Mutating a minibinder against a gammaproteobacterial phage protein

The surface this binder covered, on a phage protein from Gammaproteobacteria, was a patch of helices and loops where methionine, proline and aromatic side chains lay among acidic residues and lysines. The binder was an 87-residue minibinder. All structures and outcomes here came from computation, and no affinity was measured.

The target sequence, possibly one domain of the protein: MSTAINDVIAERQRQHSVKGYSTQHDDTYVGNELAAAAISYIEPMEAENYWPADWHDGCFKPKDYRRNLVKAAALLLAEIERLDRAQGGDDA

The starting binder: QLSPRERRHNYRGLFVLQRMLRAARRGTPPPAPPAAAPDDDDDPPPSSLAGLLALLSRVPVSYYSERIRRALREARRLNRRQQRQQQ

Predicted structure:
């Protein structure tokens, strides 16, 4: 448990440093794209059904199951943060 | 039964195949592959339909859902069509 939260935080930071994952860029994802990408990592066999159509295919990089869950959790955090900004403009 | 490395390779191959099928159904060219990400394993799937079909056929068909089996059949039809166009 202690390493899982740290791994998700590190992955969230990695995603933030990659082009297209900034908080301002994330705010363009009004169609739940971040959640759909998270689903794609949870179930990689069905990823094409969920991976956002406008995202580059090469950005989908499934790994072992644990690593995929870390990636999915970081994407869900990004979506929650987006919703928090959209709902009140506050960073609570 | 697939090793973890074979499983990763199969997932990426299936994703690429389905994206090629989606592009063909919509009449749009498939997106260009992005530059290689230096932080990931070096595990590129085949870039051709024939290569993708060969990769995905190494797994028993019962491993795939009905949706994926349909996609594989569609991919075989597309592959035959593209081979005819090369004449």

Trial 1 made Tyr11Val in the binder's first helix, where the tyrosine lay against target Pro44, Met45 and Pro62. Predicted binding was essentially unchanged, and the starting design remained the running best. Valine kept both prolines but lost Met45, and binder Arg19 lost its salt bridge to target Glu48. A smaller nonpolar side chain apparently sufficed here.

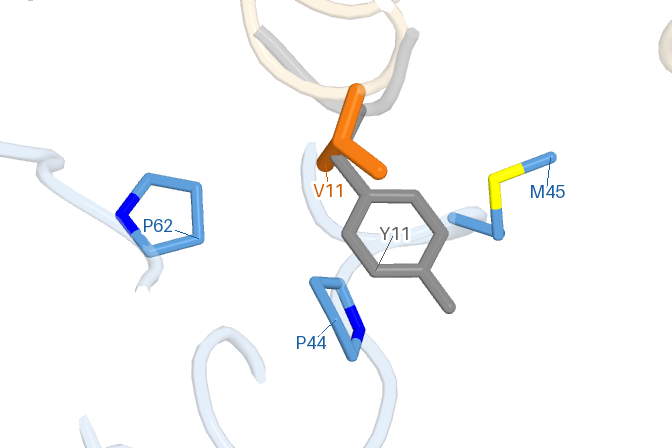
Tyr11Val, with the old side chain in gray, the new one in orange, and target Pro44, Met45 and Pro62 in blue. Throughout, dashed lines are the polar contacts of just the one model drawn; the description keeps to bonds found in a majority of the models.

Trial 2 combined Arg12His/Leu14Ile in the same helix, replacing residues that touched target Pro62 and Met45, respectively. The pair scored below the running best. The binder could not be placed reliably, so there were no new contacts to interpret, and neither mutation could be blamed alone.

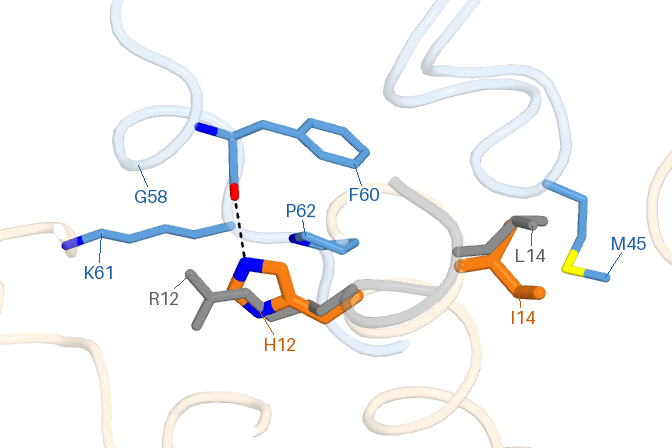
Arg12His/Leu14Ile near target Met45, Gly58, Phe60, Lys61 and Pro62.

In trial 3, Gln18His changed a first-helix glutamine that rested against target Glu48. Predicted binding was weaker. No dependable binding geometry emerged, though a rigid ring may have fitted less easily than the flexible amide side chain.

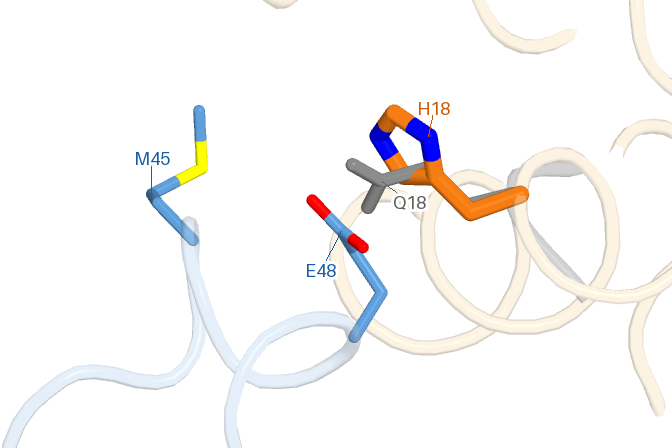
Gln18His beside target Met45 and Glu48.

Trial 4 tested Leu14Trp, at the leucine contacting target Met45. It was predicted to destabilize the complex. The binder's placement became uncertain, so crowding by the much larger indole was only a possible explanation.

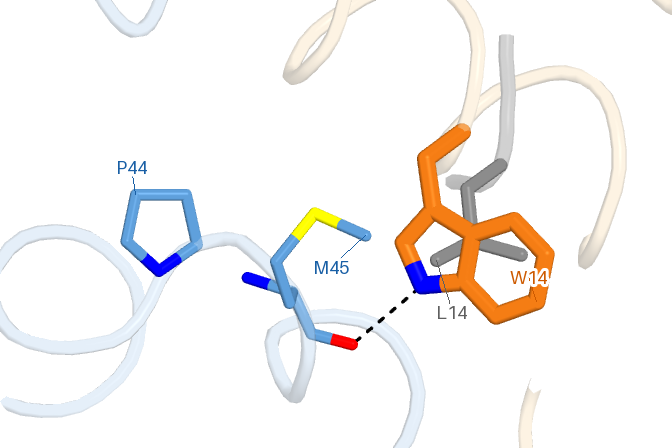
Leu14Trp with target Pro44 and Met45.

Trial 5 introduced Pro34Ile in a binder loop, where proline touched target Gly58. This was superior by the score and became the running best. Isoleucine reached target Asp57 as well as Gly58, while binder Arg12 gained hydrogen bonds to the backbone of target Gly58 and Phe60. A longer side chain on a less constrained backbone may have let this region settle closer.

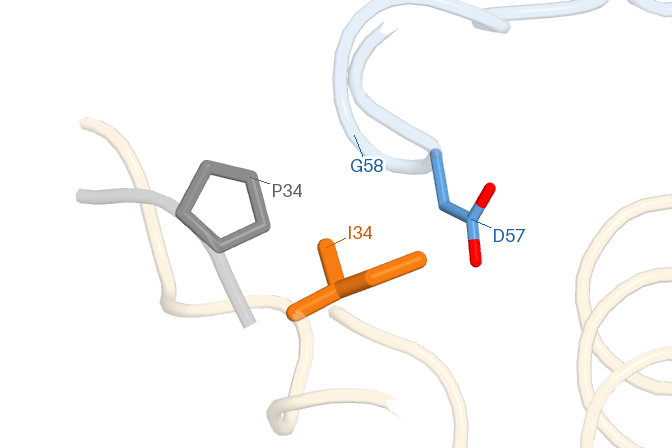
Pro34Ile at target Asp57 and Gly58, with the old binder superimposed on the new pose.

Trial 6 paired Tyr64Asp/Arg67Lys. The loop tyrosine had contacted target Met45, and the third-helix arginine had formed a salt bridge with target Glu46. The variant scored below the running best. Binder Asp64 made no lasting contact, while Lys67 turned to target Glu48 and Asn49, and binder Arg19 lost its bridge to Glu48. Trading an aromatic ring for a carboxylate near methionine plausibly hurt, but the two effects were not separated.

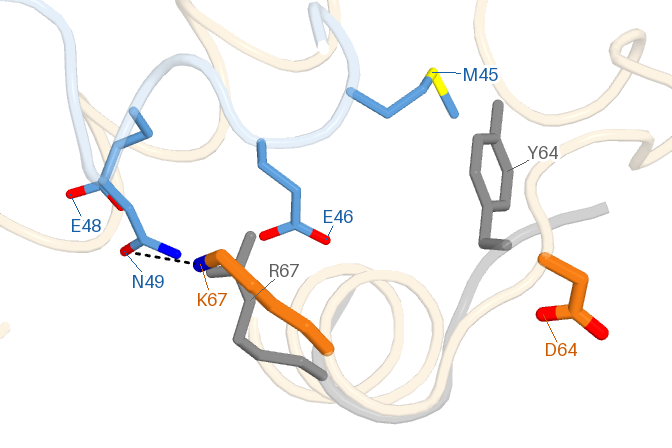
Tyr64Asp/Arg67Lys among target Met45, Glu46, Glu48 and Asn49.

Arg22His, in trial 7, replaced a first-helix arginine that was salt-bridged to target Glu48. Predicted binding weakened. Histidine offered a hydrogen bond instead, and binder Arg19 also lost its bridge to that glutamate. Being shorter and mostly neutral, histidine was probably a poorer partner for the carboxylate.

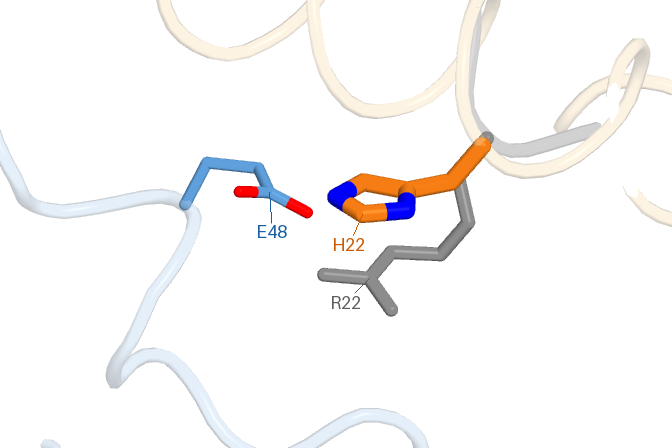
Arg22His facing target Glu48.

Trial 8 made Arg8Ala/Phe15Tyr in the first helix. The arginine had touched target Pro62 and Lys63, close to the lysine's positive charge, while the phenylalanine sat among target Ala47, Glu48, Trp51, Asp57 and Phe60. The pair was predicted to stabilize the complex, and both mutations were carried forward.

Alanine still touched Lys63 without the like charge, and tyrosine kept the ring's contacts while adding a hydrogen bond to Asp57. Binder Arg22 gained a hydrogen bond to target Asn49, although binder Arg19 lost its Glu48 bridge and its bond to the Trp51 backbone. Relief of repulsion, the new hydroxyl, or both could have accounted for the gain.

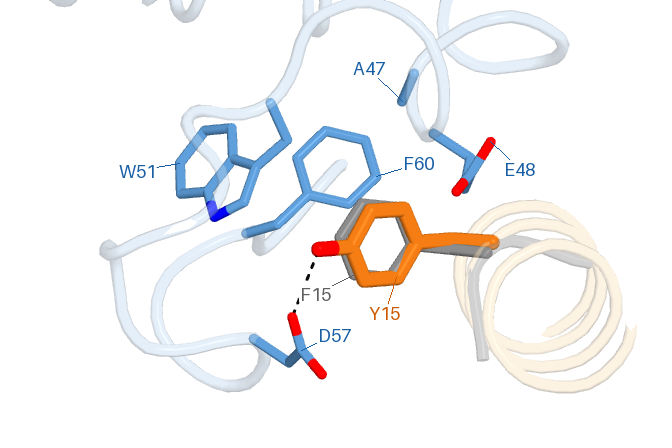
Phe15Tyr among target Ala47, Glu48, Trp51, Asp57 and Phe60.

Trial 9, Leu14Val/Tyr15Ile, altered the leucine on target Met45 and the tyrosine bonded to target Asp57. Predicted binding was far weaker, and the model gave no trustworthy arrangement. Losing the ring and its hydroxyl was a likely cost, and adjacent beta-branched residues may also have strained the helix.

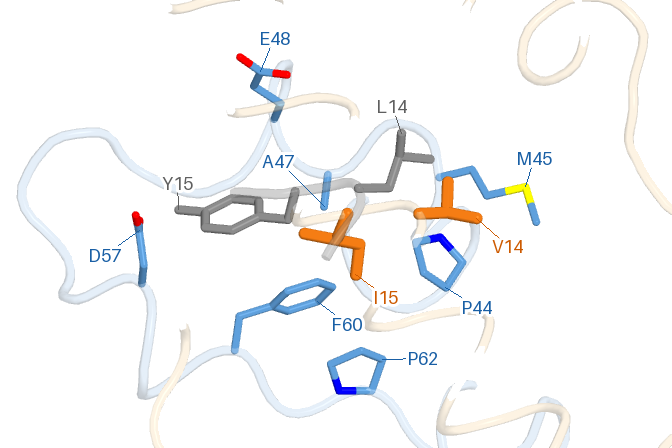
Leu14Val/Tyr15Ile with target residues including Met45, Glu48, Asp57 and Phe60.

With Leu14Thr, trial 10 changed the same leucine on its own. The result was inferior by the score. Threonine still touched target Met45, but its small, polar side chain presumably matched the methionine less well.

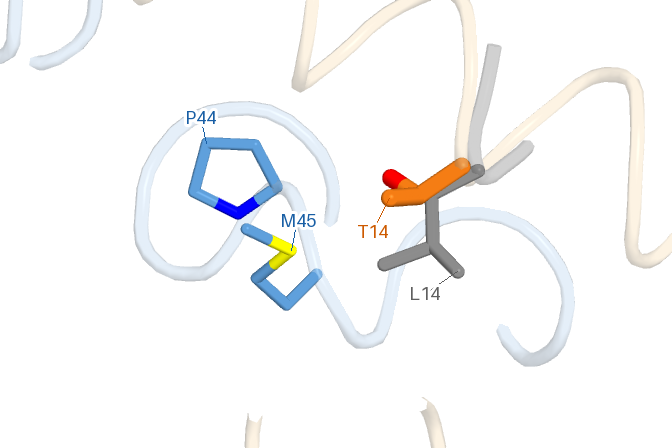
Leu14Thr next to target Pro44 and Met45.

Trial 11 made Tyr64His/Ile68Tyr, where the loop tyrosine now only grazed target Met45 and the third-helix isoleucine brushed Met45 and Glu46. It scored far below the running best. The new tyrosine lay against Met45, while histidine found no consistent partner. Binder Asp41 gained a salt bridge to target Lys63, and binder Arg22 lost its bond to target Asn49. These shifts did not readily explain so large a drop.

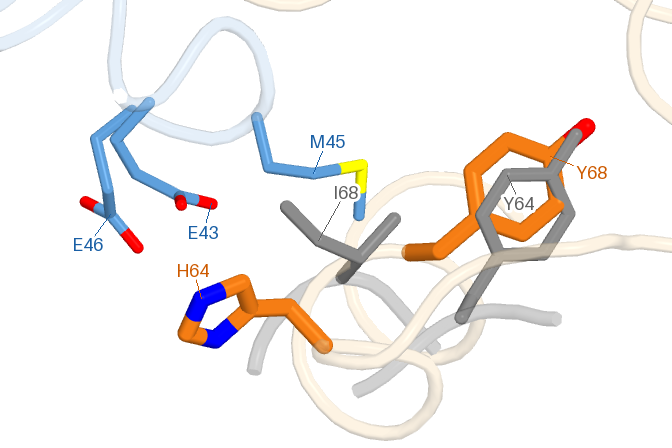
Tyr64His/Ile68Tyr near target Glu43, Met45 and Glu46.

In trial 12, Leu14Phe put an aromatic ring in place of the leucine on target Met45. This was predicted to destabilize the complex. Phenylalanine kept that contact, and binder Ile68 joined it, but binder Tyr63 lost its own contact with Met45. The ring may have rearranged the packing around the methionine unfavorably.

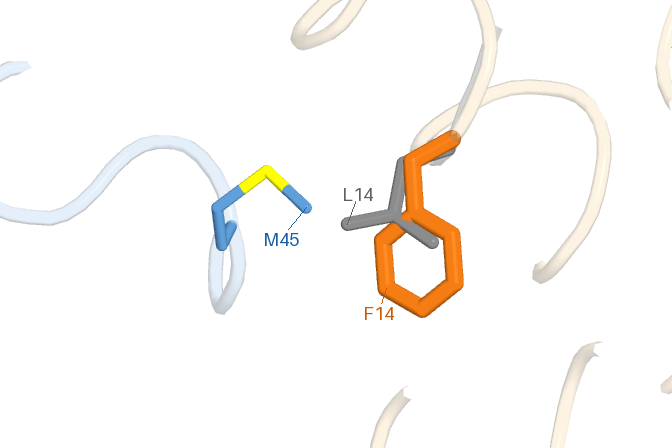
Leu14Phe against target Met45.

Trial 13 tested Ile34Val, shortening the loop residue that covered target Asp57 and Gly58. Predicted binding was weaker. Valine touched the same residues, so the contacts offered no clear cause, though isoleucine's extra carbon may have given a snugger fit.

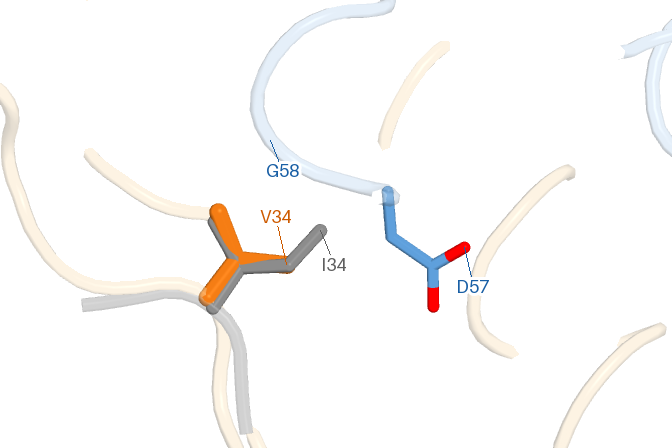
Ile34Val beside target Asp57 and Gly58.

Trial 14 introduced Arg19Glu in the first helix, where arginine leaned on target Glu48 and formed a salt bridge with Asp57. The variant was far inferior by the score. Its bound position was unresolved, but a negative charge between those acidic residues would likely have replaced attraction with repulsion.

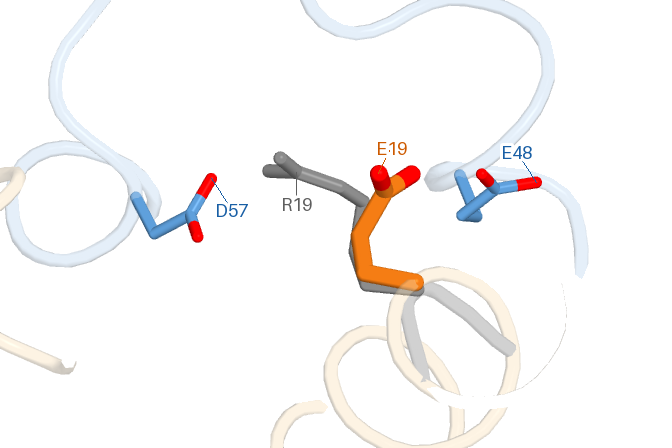
Arg19Glu near target Glu48 and Asp57, with the variant superimposed on the earlier design's pose.

Arg22Phe followed in trial 15, at the arginine that paired with target Glu48 and hydrogen-bonded to Asn49. It was predicted to destabilize the complex greatly, and no reliable pose was found. Phenylalanine could supply neither polar interaction, which, together with the histidine result, suggested a need for a long, positive side chain.

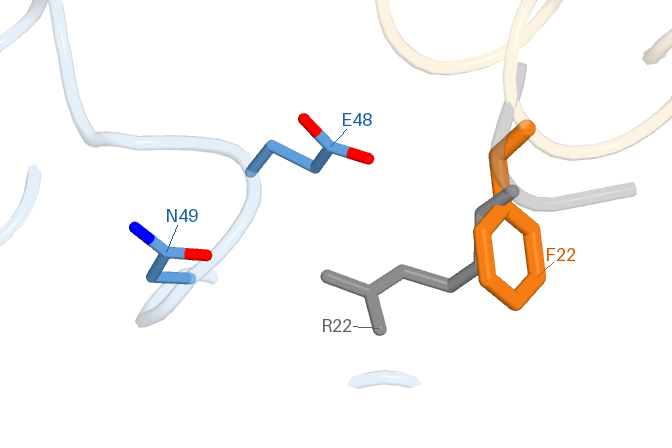
Arg22Phe with target Glu48 and Asn49.

Trial 16 combined Tyr15Phe/Gln18His, changing the tyrosine bonded to target Asp57 and the glutamine against target Glu48. Predicted binding was much weaker. Both replacements kept their packing partners, but the Asp57 hydrogen bond disappeared and binder Arg19 no longer rested on Glu48. Both mutations may have contributed, since Gln18His had already lowered the score alone.

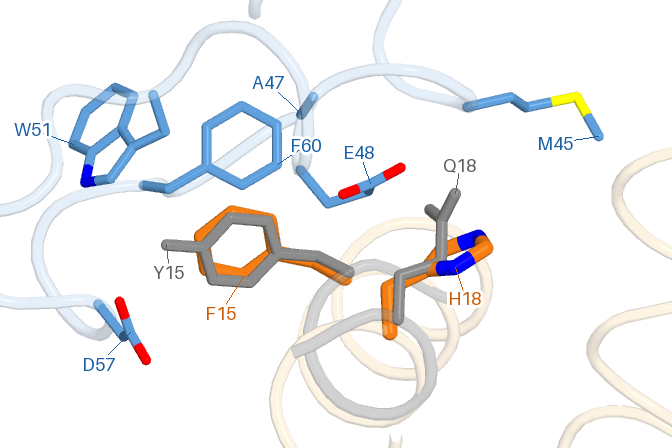
Tyr15Phe/Gln18His with target residues including Glu48, Trp51, Asp57 and Phe60.

Trial 17 made Gln18Tyr/Asp42Gln, replacing that glutamine and a loop aspartate salt-bridged to target Lys63. The pair scored far below the running best. With the binder's placement in doubt, added bulk near target Glu48 and loss of the charge pair both remained possible causes.

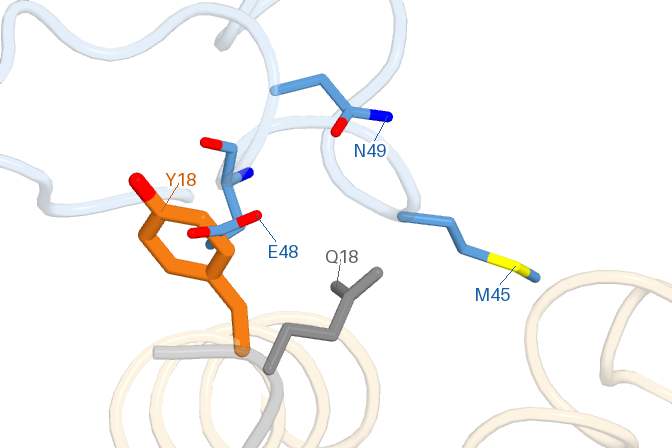
Gln18Tyr near target Met45, Glu48 and Asn49, with the variant overlaid on the earlier design's pose.

Trial 18 introduced Arg7Glu early in the first helix, where arginine had no persistent contact with the target. Predicted binding was stronger, making this the running best. Glutamate lay against target Asp64 and hydrogen-bonded to the backbone of Tyr65, while binder Arg12 gained contact with target Lys61. A carboxylate can accept a bond from a backbone amide, as arginine's side chain cannot, and this may have outweighed the nearby negative charge.

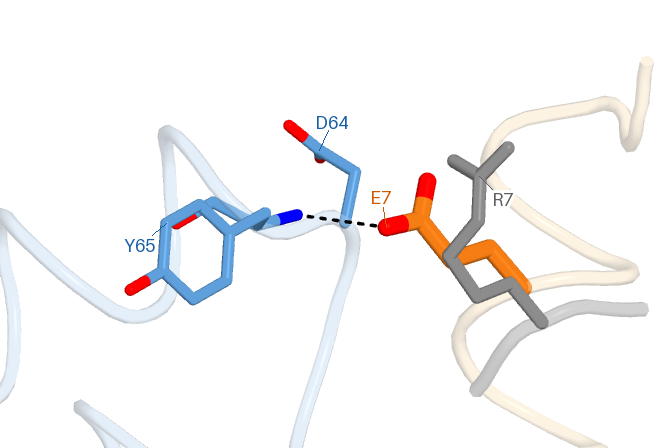
Arg7Glu beside target Asp64 and Tyr65.

Trial 19 paired Tyr15Phe/Gln18Arg, again at the tyrosine bonded to target Asp57 and the glutamine on target Glu48. It was inferior by the score. The new arginine kept the Glu48 contact, bridged to target Glu46 and bonded to the Met45 backbone, and binder Arg19 regained its Glu48 bridge. Phenylalanine, however, lacked the Asp57 hydrogen bond, and binder Arg12 lost target Lys61. The missing hydroxyl may have outweighed the added salt bridges, although neither mutation was tested alone.

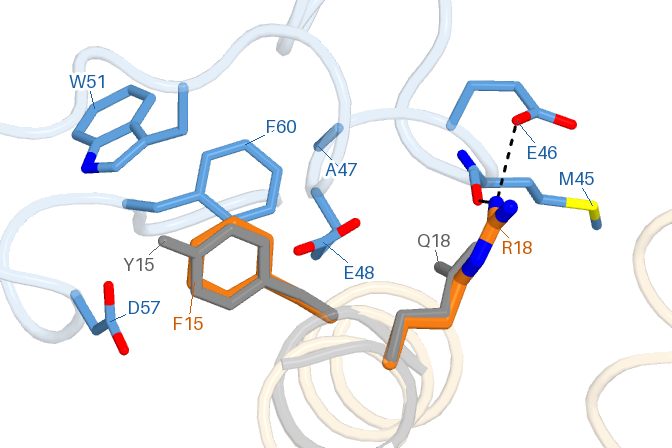
Tyr15Phe/Gln18Arg with target residues including Met45, Glu46, Glu48 and Asp57.

The best design overall came from trial 18 and carried Arg7Glu/Arg8Ala/Phe15Tyr/Pro34Ile. It scored far above the start, and its interface was predicted with confidence.

Its sequence: QLSPREEAHNYRGLYVLQRMLRAARRGTPPPAPIAAAPDDDDDPPPSSLAGLLALLSRVPVSYYSERIRRALREARRLNRRQQRQQQ

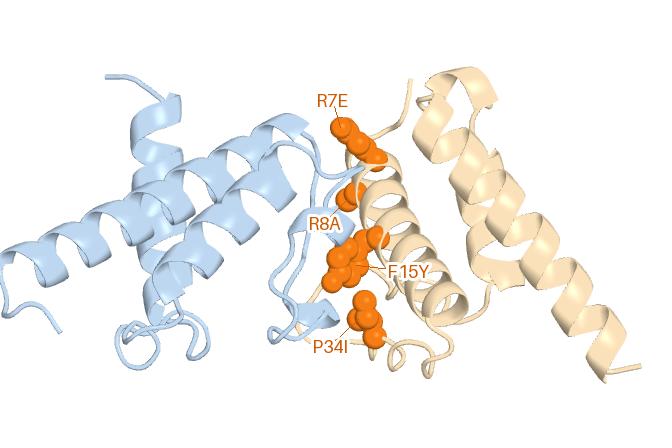
The whole final complex, with the target in pale blue, the binder in pale orange and the side chains changed from the start as orange spheres.

Taken together, the predictions favored a binder whose first helix carried most of the interface. At its center they preferred Tyr15, packed beside target Trp51 and Phe60 and bonded to Asp57, though that position was only ever changed alongside another. They favored leucine at binder position 14 against target Met45, glutamine at 18, and arginines at 19 and 22 facing target Asp57 and Glu48. Binder position 11 accepted either tyrosine or valine.

Around that core, the predictions favored glutamate at binder position 7 for the target Tyr65 backbone and isoleucine at 34 over target Asp57 and Gly58. The best design met target Lys63 with a neutral Ala8 and acidic Asp40 and Asp42, and target Glu46 with Arg67. The changes to avoid, by these predictions, were removing the positive charge at binder position 19 or 22, putting an aromatic or small polar residue at 14, placing histidine at 18, and shortening isoleucine at 34.